The target was a YolD-like family protein from Bacillus sp. FSL K6-3431.

Target sequence: MLAVPKPKKARKESKATPKLTEEDYIEIGERISEAYEFESTITITTFRNRKHEKFTGIITGMNAGTKMIDLDTGEIDHIKISVNIIVCAIRKIPVRESGD

Starting nanobody, numbered sequentially along the chain: QVQLQESGGGLVQTGGSLRLSCKASGRTSGINLYAWSRQAPGKQREFVASIFWDSGGTYYSGSVKGRFTVSRDNAKETVYLQMNDLKPEDSAVYYCAASEFYIPFLQAEFWDYWGRGTQVTVSS

Predicted starting complex, target first:
Amino acid sequence: MLAVPKPKKARKESKATPKLTEEDYIEIGERISEAYEFESTITITTFRNRKHEKFTGIITGMNAGTKMIDLDTGEIDHIKISVNIIVCAIRKIPVRESGD
Amino acid sequence: QVQLQESGGGLVQTGGSLRLSCKASGRTSGINLYAWSRQAPGKQREFVASIFWDSGGTYYSGSVKGRFTVSRDNAKETVYLQMNDLKPEDSAVYYCAASEFYIPFLQAEFWDYWGRGTQVTVSS
């Protein structure tokens, strides 16, 4: 059996980006913008390397120069998310949680 | 890289109409997202409307939906904002903006290129 890692040079992997509509982009922009303004919890879904990842937290920064969003998930280090890989954003409905 | 220059601002009566133009000089094929924002004295800059250049698809803030229309002209490399049924609260400096990516964020800091603005004043 042959397991050959594919070189990234010259072979441009077709972006396996989910097919987002213009309405999807608008919705993502609205939800992130509102969550930032109101400091409300948001779950951001990214798609990179054929994998979805979800991050939940409070947006503490939006950097236009680097196209990165700073997300405080409760960890010591904030997560930086590239806006180019965001495929979904959902504002979390406030829930009453005991200390966690 | 693109340079944006607005024109068409001025003084208009309540209920009147005005068309703004934004010339997008040096436009490259990688810039597909354009917008209008406005800033009244003492207020934060406010998103007004956006347009996807390739499709012509548009999005409007609730405060202008139904009264304003954004469009573009490929040959003239120009984005337009047609403003109808103008109200005194529409008075502001109107700015044209563009972004190198595809999500139309409402925050001004996420728009890469800005024009110098054009004043619109709506009188009673």
């Amino acid at each position: 059996m042959l397991a050959v890692p594919k070189p990234k040079k010259a072979r441009k992997e077709s972006k396996a980006t989910p097919k987002l509509t213009e309405e999807d982009y608008i919705e993502i922009g609205e939800r992130i913008s509102e969550a930032y303004e109101f400091e409300s919890t948001i779950t951001i879904t990214t798609f990179r390397n054929r994998k979805h990842e979800k991050f939940t937290g409070i947006i503490t920064g939006m950097n236009a120069g680097t196209k990165m969003i700073d997300l405080d998930t409760g960890e010591i280090d904030h997560i930086k998310i590239s806006v180019n890989i965001i495929v979904c954003a959902i504002r979390k409905i406030p829930v009453r949680e005991s200390g966690d | 890289q693109v340079q944006l220059q607005e024109s068409g601002g001025g003084l208009v009566q309540t209920g009147g109409s005005l068309r703004l133009s934004c010339k997008a000089s040096g436009r490259t094929s990688g810039i597909n997202l354009y917008a209008w924002s406005r800033q009244a004295p003492g207020k934060q800059r406010e998103f007004v409307a956006s347009i996807f250049w390739d499709s012509g698809g548009t999005y409007y803030s609730g405060s202008v939906k139904g009264r304003f229309t954004v469009s573009r002209d490929n040959a003239k490399e120009t984005v337009y904002l047609q403003m109808n049924d103008l109200k005194p609260e529409d008075s502001a400096v109107y700015y044209c903006a563009a972004s190198e990516f595809y999500i139309p964020f409402l925050q001004a800091e996420f728009w890469d290129y800005w024009g110098r603005g054009t004043q619109v004043t709506v009188s009673s």

All structures and outcomes described here were computed, and none was measured in the laboratory.

## Mutant 1: F101Q and Q107W

With F101Q and Q107W in the binder's CDR3 loop, the first mutant ranked lower than the starting nanobody, which remained the working design. Phe101 had rested against target Lys67 and Val83, whereas glutamine only grazed Val83 and Asn84. Trp107 reached target Ile32 but gave up the hydrogen bonds that Gln107 had made to target Ser33. Either loss could have outweighed the added packing.

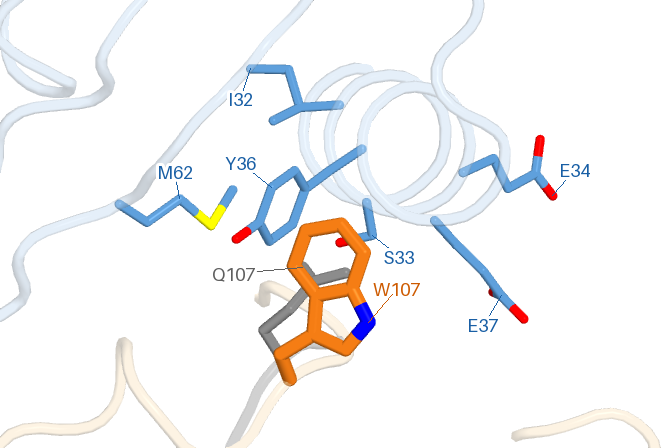
Q107W beside target Ile32, Ser33, Tyr36 and Met62, with the old side chain in gray, the new one in orange and target residues in blue. Dashes in these pictures mark polar contacts in a single prediction; the text counts only contacts that most of the models share.

## Mutant 2: F101P

F101P alone was predicted to diminish binding sharply. Proline met target Tyr25 instead of Lys67 and Val83, and its neighbors shifted too: binder Pro104 left target Tyr25 and Ile26 for Val83, while binder Phe105 exchanged target Ile32 for Ile26. Because proline restricts the backbone, it probably disturbed the seating of the loop.

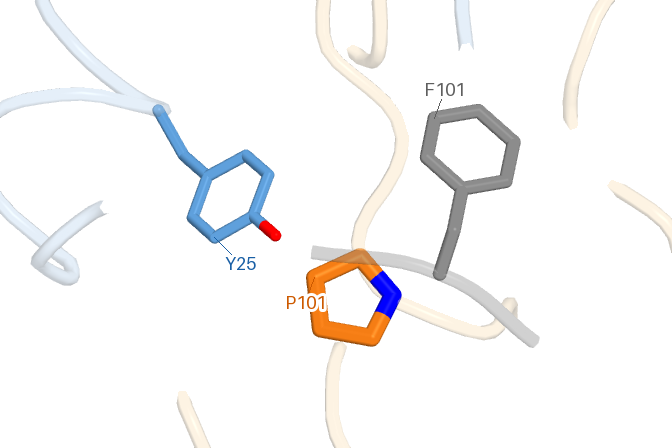
F101P near target Tyr25, with the old binder superimposed on the new pose.

## Mutant 3: F101M and I103L

Predicted affinity decreased with the CDR3 pair F101M and I103L. Methionine kept phenylalanine's contacts with target Lys67 and Val83, and leucine, like isoleucine, lay against target Tyr25 and Ile28. These unchanged contacts did not explain the decline.

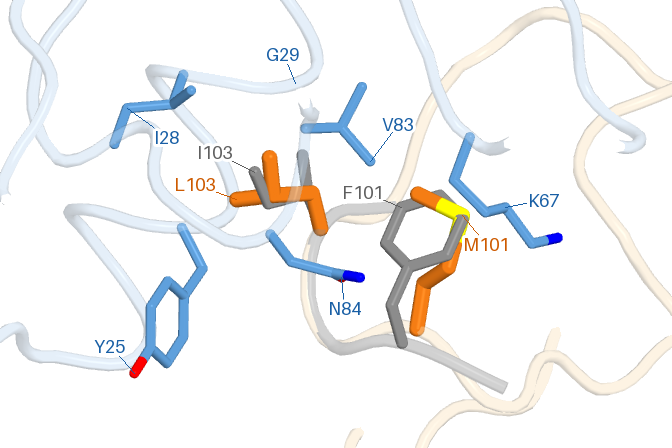
I103L and F101M among target Tyr25, Ile28, Lys67 and Val83.

## Mutant 4: Y59Q and F110L

Combining Y59Q in CDR2 with F110L in CDR3 left the ranking about the same, and neither was kept. Gln59 preserved tyrosine's contact with target Ile26 and its hydrogen bond to Glu30. Phe110 had spanned target Met62, Asn63, Ala64, Lys67 and Val83, but leucine touched only Met62, and binder Phe105 lost target Gly29 and Met62. Some of this broad packing appeared dispensable, unless Gln59 compensated for it.

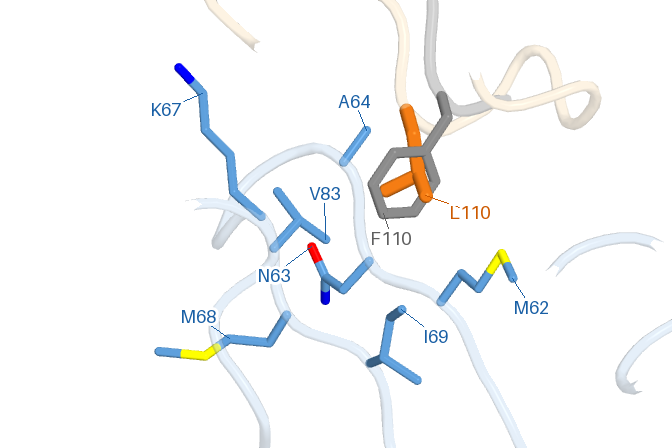
F110L with target Met62, Asn63, Ala64, Lys67 and Val83.

## Mutant 5: F101R and F105Y

The CDR3 mutations F101R and F105Y produced a far poorer predicted binder. Where Phe101 had packed against target Lys67, arginine brought a like charge close to it. Tyr105 retained target Gly29, Ile32 and Val83 but lost Met62. Both charge repulsion and the cost of placing a hydroxyl in nonpolar surroundings were plausible causes.

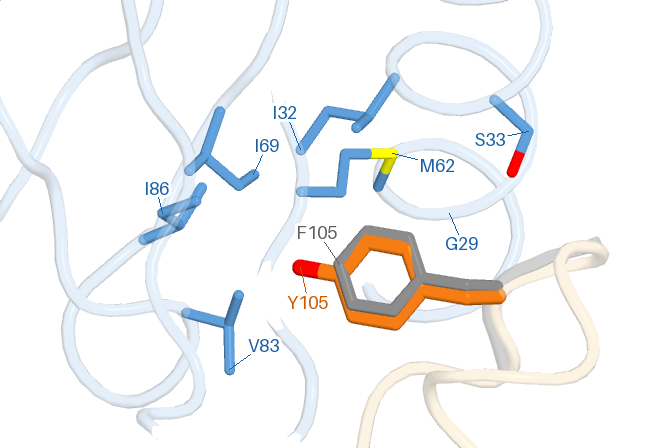
F105Y amid target Gly29, Ile32, Met62 and Val83.

## Mutant 6: F52L

The single CDR2 mutation F52L ranked far lower than the working design. Phe52 had covered Glu22, Tyr25 and Ile26 on a target helix. The mutant could not be placed reliably on the target, so its contacts were unknown, but the result suggested that leucine could not substitute for a broad aromatic face.

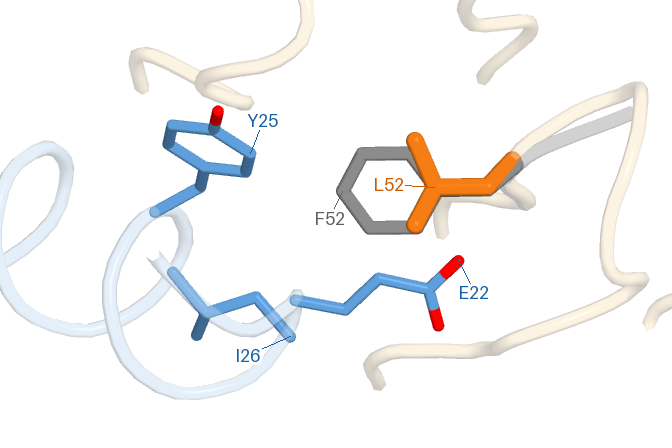
F52L near target Glu22, Tyr25 and Ile26, with the mutant superimposed on the earlier design's pose.

## Mutant 7: F52Y and Y102F

Predicted affinity was essentially unchanged by F52Y in CDR2 and Y102F in CDR3, so the working design stood. Tyr52 kept target Glu22 and Ile26, though not Tyr25, while Phe102 leaned on target Tyr25 as its predecessor had. The contrast with F52L supported a preference for an aromatic ring at binder position 52.

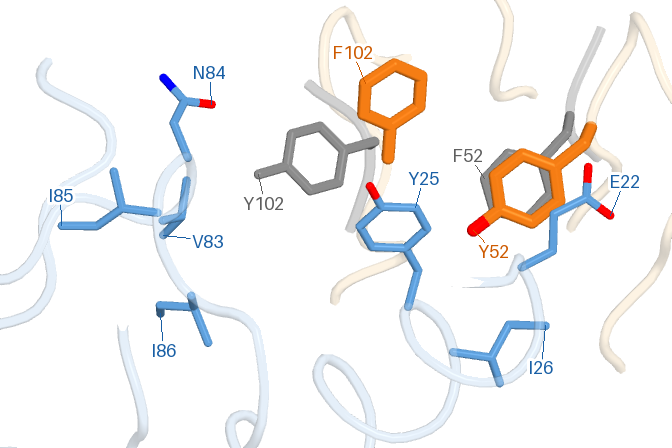
F52Y and Y102F alongside target Glu22, Tyr25 and Ile26.

## Mutant 8: I103W and Q107R

Together, I103W and Q107R in CDR3 were predicted to diminish binding greatly. Ile103 had fitted against target Tyr25 and Ile28, and Gln107 had hydrogen-bonded to target Ser33, but no trustworthy arrangement emerged for their replacements. The larger side chains may have crowded the helix, although their effects could not be separated.

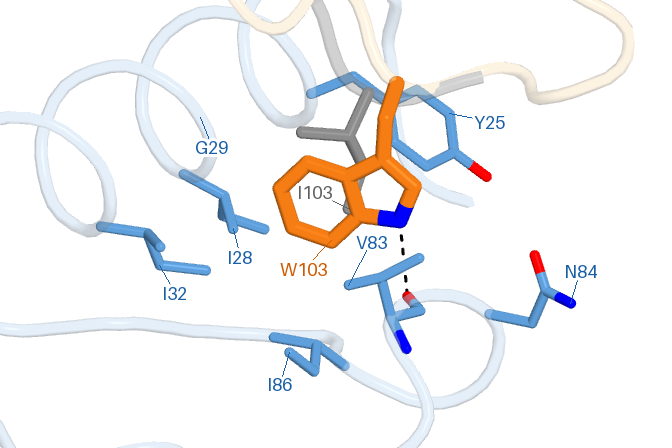
I103W with target Tyr25, Ile28, Ile32 and Ile86.

## Mutant 9: I103M

On its own, I103M gave a poorer predicted binder. Methionine maintained the contacts with target Tyr25 and Ile28 and extended to Ile86, but binder Phe110 lost target Lys67 and Val83. The longer, more flexible chain may have gained its reach at the expense of the fit elsewhere in CDR3.

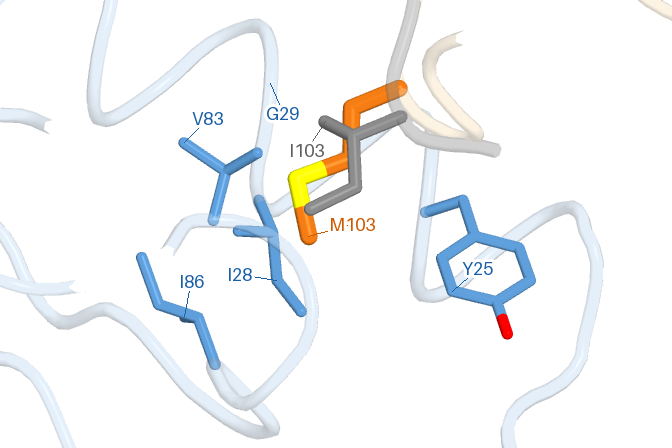
I103M beside target Tyr25, Ile28 and Ile86.

## Mutant 10: I103L

Predicted affinity decreased steeply when I103L was made alone. Leucine still touched target Tyr25 and Ile28, and the only contact lost was between binder Phe110 and target Val83. Isoleucine branches next to the backbone, unlike leucine, methionine or tryptophan, and that shape may have suited the loop. The contacts explained neither the size of the drop nor why it had been milder alongside F101M.

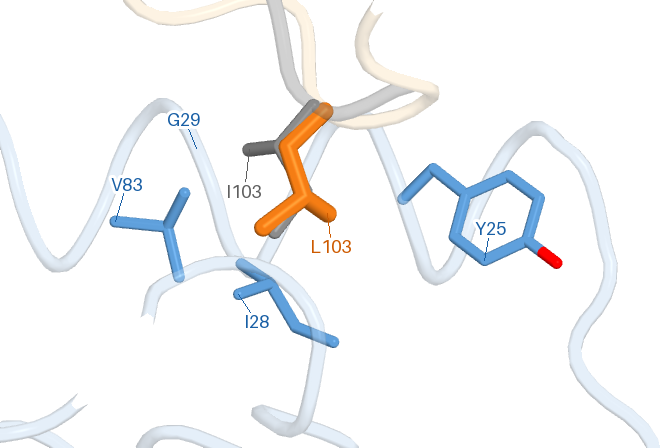
I103L beside target Tyr25, Ile28, Gly29 and Val83.

## Mutant 11: Y59L and L106P

The mutant carrying Y59L in CDR2 and L106P in CDR3 ranked lower. Leu59 stayed against target Ile26 but had no hydroxyl to offer Glu30. Pro106, which lacks an amide hydrogen, still touched target Ser33 but lost the backbone hydrogen bond to it, and binder Gln107 no longer packed against that serine. Either missing hydrogen bond might have accounted for the decline.

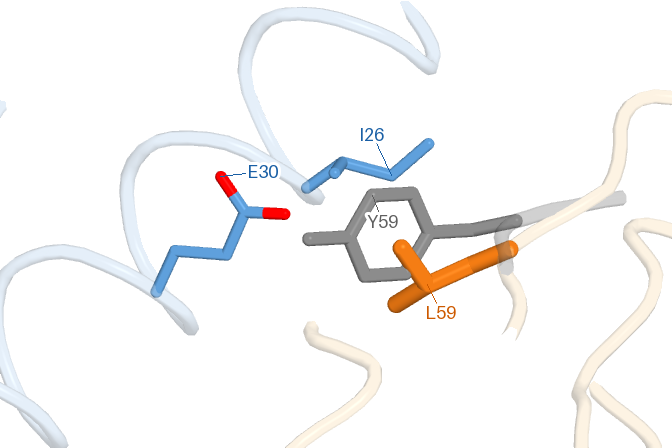
Y59L facing target Ile26 and Glu30.

## Mutant 12: P104L and F105Y

The adjacent CDR3 mutations P104L and F105Y were predicted to diminish binding. Leu104 kept target Ile26 and traded proline's packing against Tyr25 for a hydrogen bond between the backbones. Tyr105 lost target Gly29 and Met62, while binder Ile103 gained target Ile86 and binder Phe110 lost target Lys67. The gains apparently did not repay a more flexible loop, an added hydroxyl, or both.

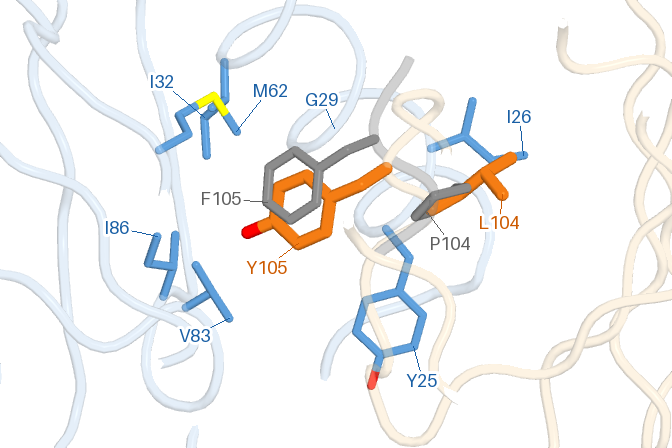
P104L and F105Y with target Tyr25, Ile26, Ile32, Met62 and Val83.

## Mutant 13: S55G and F101S

With S55G in CDR2 and F101S in CDR3, predicted affinity increased, and this mutant became the working design. Ser55 had hydrogen-bonded to target Glu22, which now engaged the backbones of binder Gly55 and Gly57. Glycine's conformational freedom may have let the turn direct its amides toward the carboxylate.

Ser101 gave up phenylalanine's packing and only brushed target Val83, while binder Phe105 lost target Gly29 and binder Phe110 lost target Lys67. The CDR2 bonds offered the readier explanation, but neither mutation was tested alone.

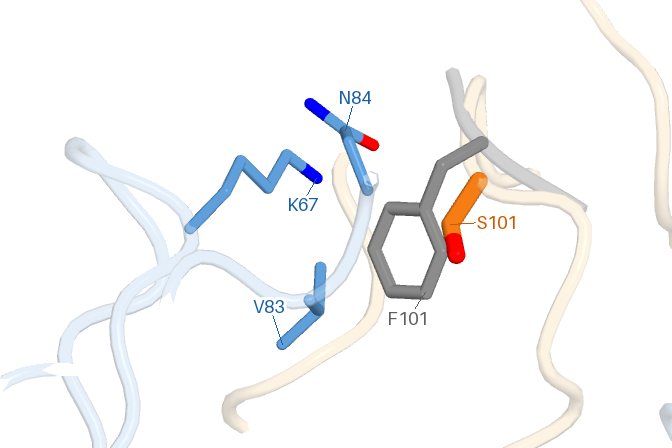
F101S near target Lys67, Val83 and Asn84.

## Mutant 14: Y102K and Q107N

Adding Y102K and Q107N in CDR3 gave a better predicted binder, and both were carried forward. Lys102 lay against target Tyr25, as tyrosine had. The shorter Asn107 still hydrogen-bonded to target Ser33, but relinquished glutamine's bond to that residue's backbone and its contact with Tyr36. Binder Phe110 picked up target Ala64. On balance, the contacts gave no clear reason for the improvement.

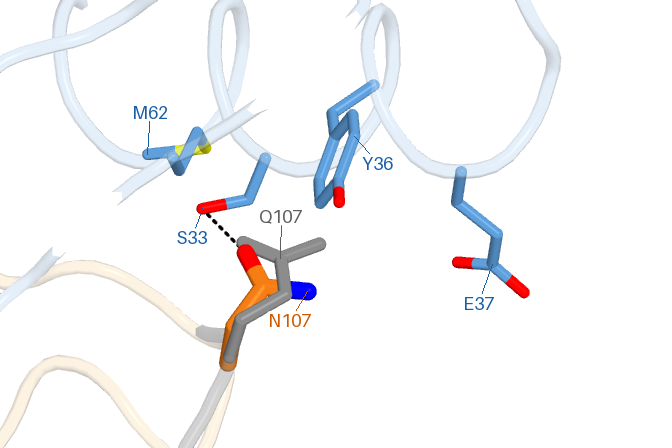
Q107N with target Ser33, Tyr36, Glu37 and Met62.

## Mutant 15: G55S and F110H

The reversion G55S, paired with F110H, ranked far lower than the new working design. Serine recovered its hydrogen bond to target Glu22, but the backbone bonds from binder positions 55 and 57 disappeared. His110 kept target Met62 and Ala64 and lost Asn63, while binder Phe105 regained target Gly29. The result was consistent with a benefit from Gly55, although a more polar ring against target Met62 could also have been costly.

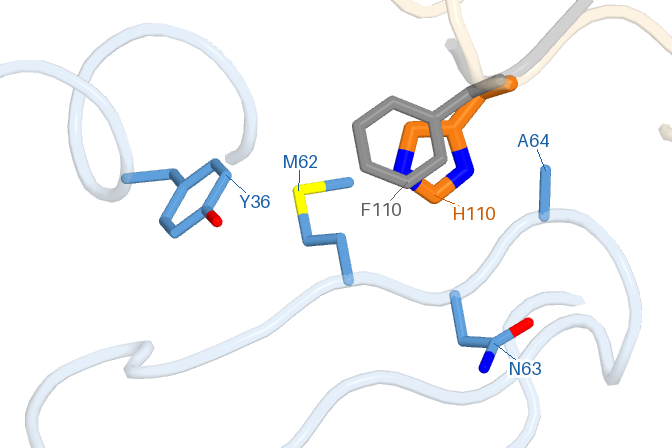
F110H among target Tyr36, Met62, Asn63 and Ala64.

## Mutant 16: F52L and D54S

A large decrease in predicted affinity followed F52L and D54S in CDR2. Leu52 reached target Glu22 but not Tyr25 or Ile26. Binder Ile103 also lost target Tyr25, and binder Phe110 lost target Ala64. Asp54 had only skimmed target Glu22, and serine made no lasting contact. Since F52L alone had fared similarly, removal of the ring was the likelier cause.

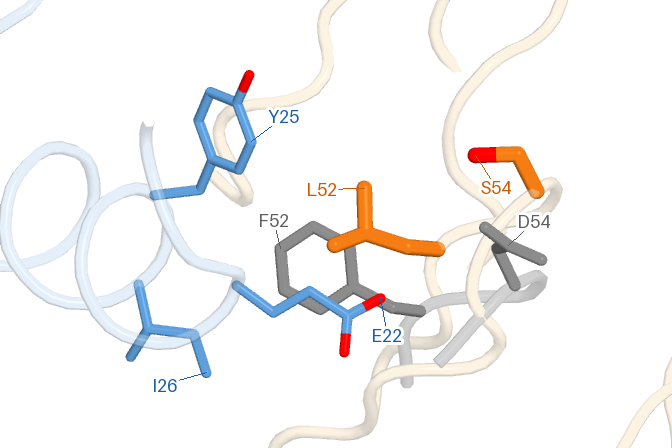
F52L and D54S near target Glu22, Tyr25 and Ile26.

## Mutant 17: F105L and L106Y

F105L and L106Y in CDR3 yielded a poorer predicted binder and were not retained. Leu105 kept target Ile32 and Met62 but exchanged Val83 for Gly29. Tyr106 preserved the backbone hydrogen bond to target Ser33 and added contact with Glu34. Leucine may have filled the nonpolar patch less well than phenylalanine, though a cost from the tyrosine could not be excluded.

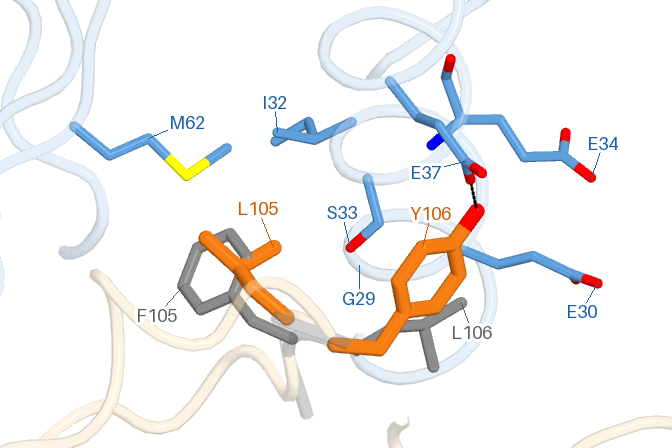
F105L and L106Y along target Gly29, Ile32, Ser33, Glu34 and Met62.

## Mutant 18: D112E

The single CDR3 mutation D112E was predicted to boost binding and joined the working design. Glutamate kept aspartate's salt bridge to target Lys67 and, being one methylene longer, also packed against Ala64, which binder Phe110 released. Binder Glu100 now lay against target Lys67, and binder Glu109 against target Tyr36. The added length probably preserved the ion pair while allowing the neighboring loop to settle more favorably.

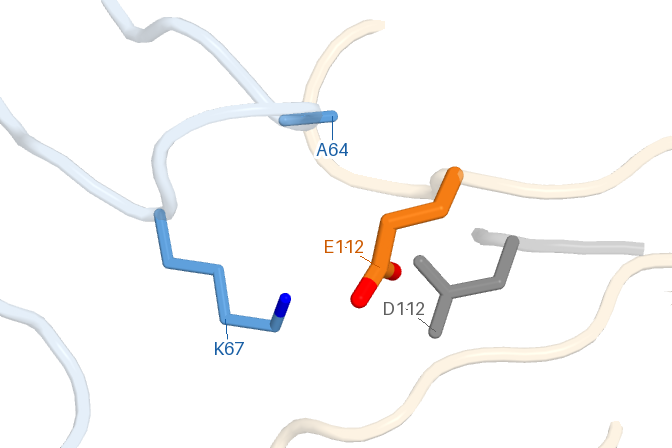
D112E beside target Ala64 and Lys67.

## The resulting design

Mutant 18 was the best design overall. It carried S55G, F101S, Y102K, Q107N and D112E, ranked far higher than the starting nanobody, and had a confidently predicted interface.

Final sequence: QVQLQESGGGLVQTGGSLRLSCKASGRTSGINLYAWSRQAPGKQREFVASIFWDGGGTYYSGSVKGRFTVSRDNAKETVYLQMNDLKPEDSAVYYCAASESKIPFLNAEFWEYWGRGTQVTVSS

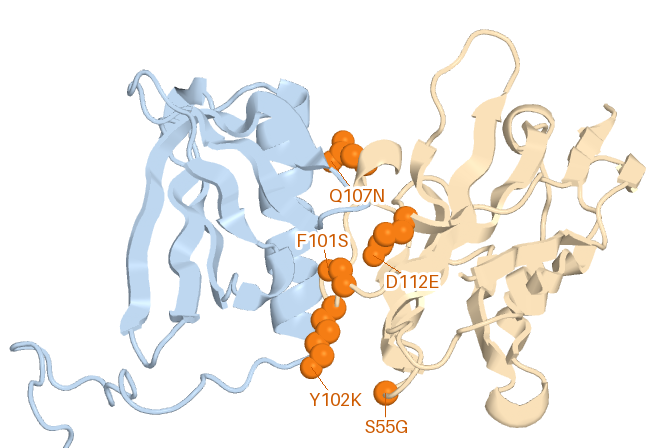
The whole final complex, with the target in pale blue, the binder in pale orange and the side chains that differ from the start as orange spheres.

## What the target wanted

Along the target's helical face, the predictions favored closely fitted nonpolar side chains: an aromatic ring at binder position 52 over target Glu22 and Ile26, binder Ile103 and Pro104 around target Tyr25, and binder Phe105 against target Ile32, Met62 and Val83. Single mutations supported positions 52 and 103, while the case for 104 and 105 rested on pairs.

Around this core, the favored designs offered the backbone of a glycine-rich CDR2 turn to target Glu22, tyrosine or glutamine at position 59 to target Glu30, and the Leu106 backbone and Asn107 to target Ser33. Binder Glu100 and Glu112 formed salt bridges with target Lys67. In the combinations tried, binder position 101 accepted serine, 102 accepted phenylalanine or lysine, and 110 accepted leucine against target Met62.

The predictions disfavored leucine at binder position 52, proline at 101 and even conservative replacements of Ile103. Paired mutations also cautioned, less firmly, against a positive charge beside target Lys67, more polar rings at binder positions 105 and 110, and leaving target Glu30 or Ser33 short of hydrogen-bond partners.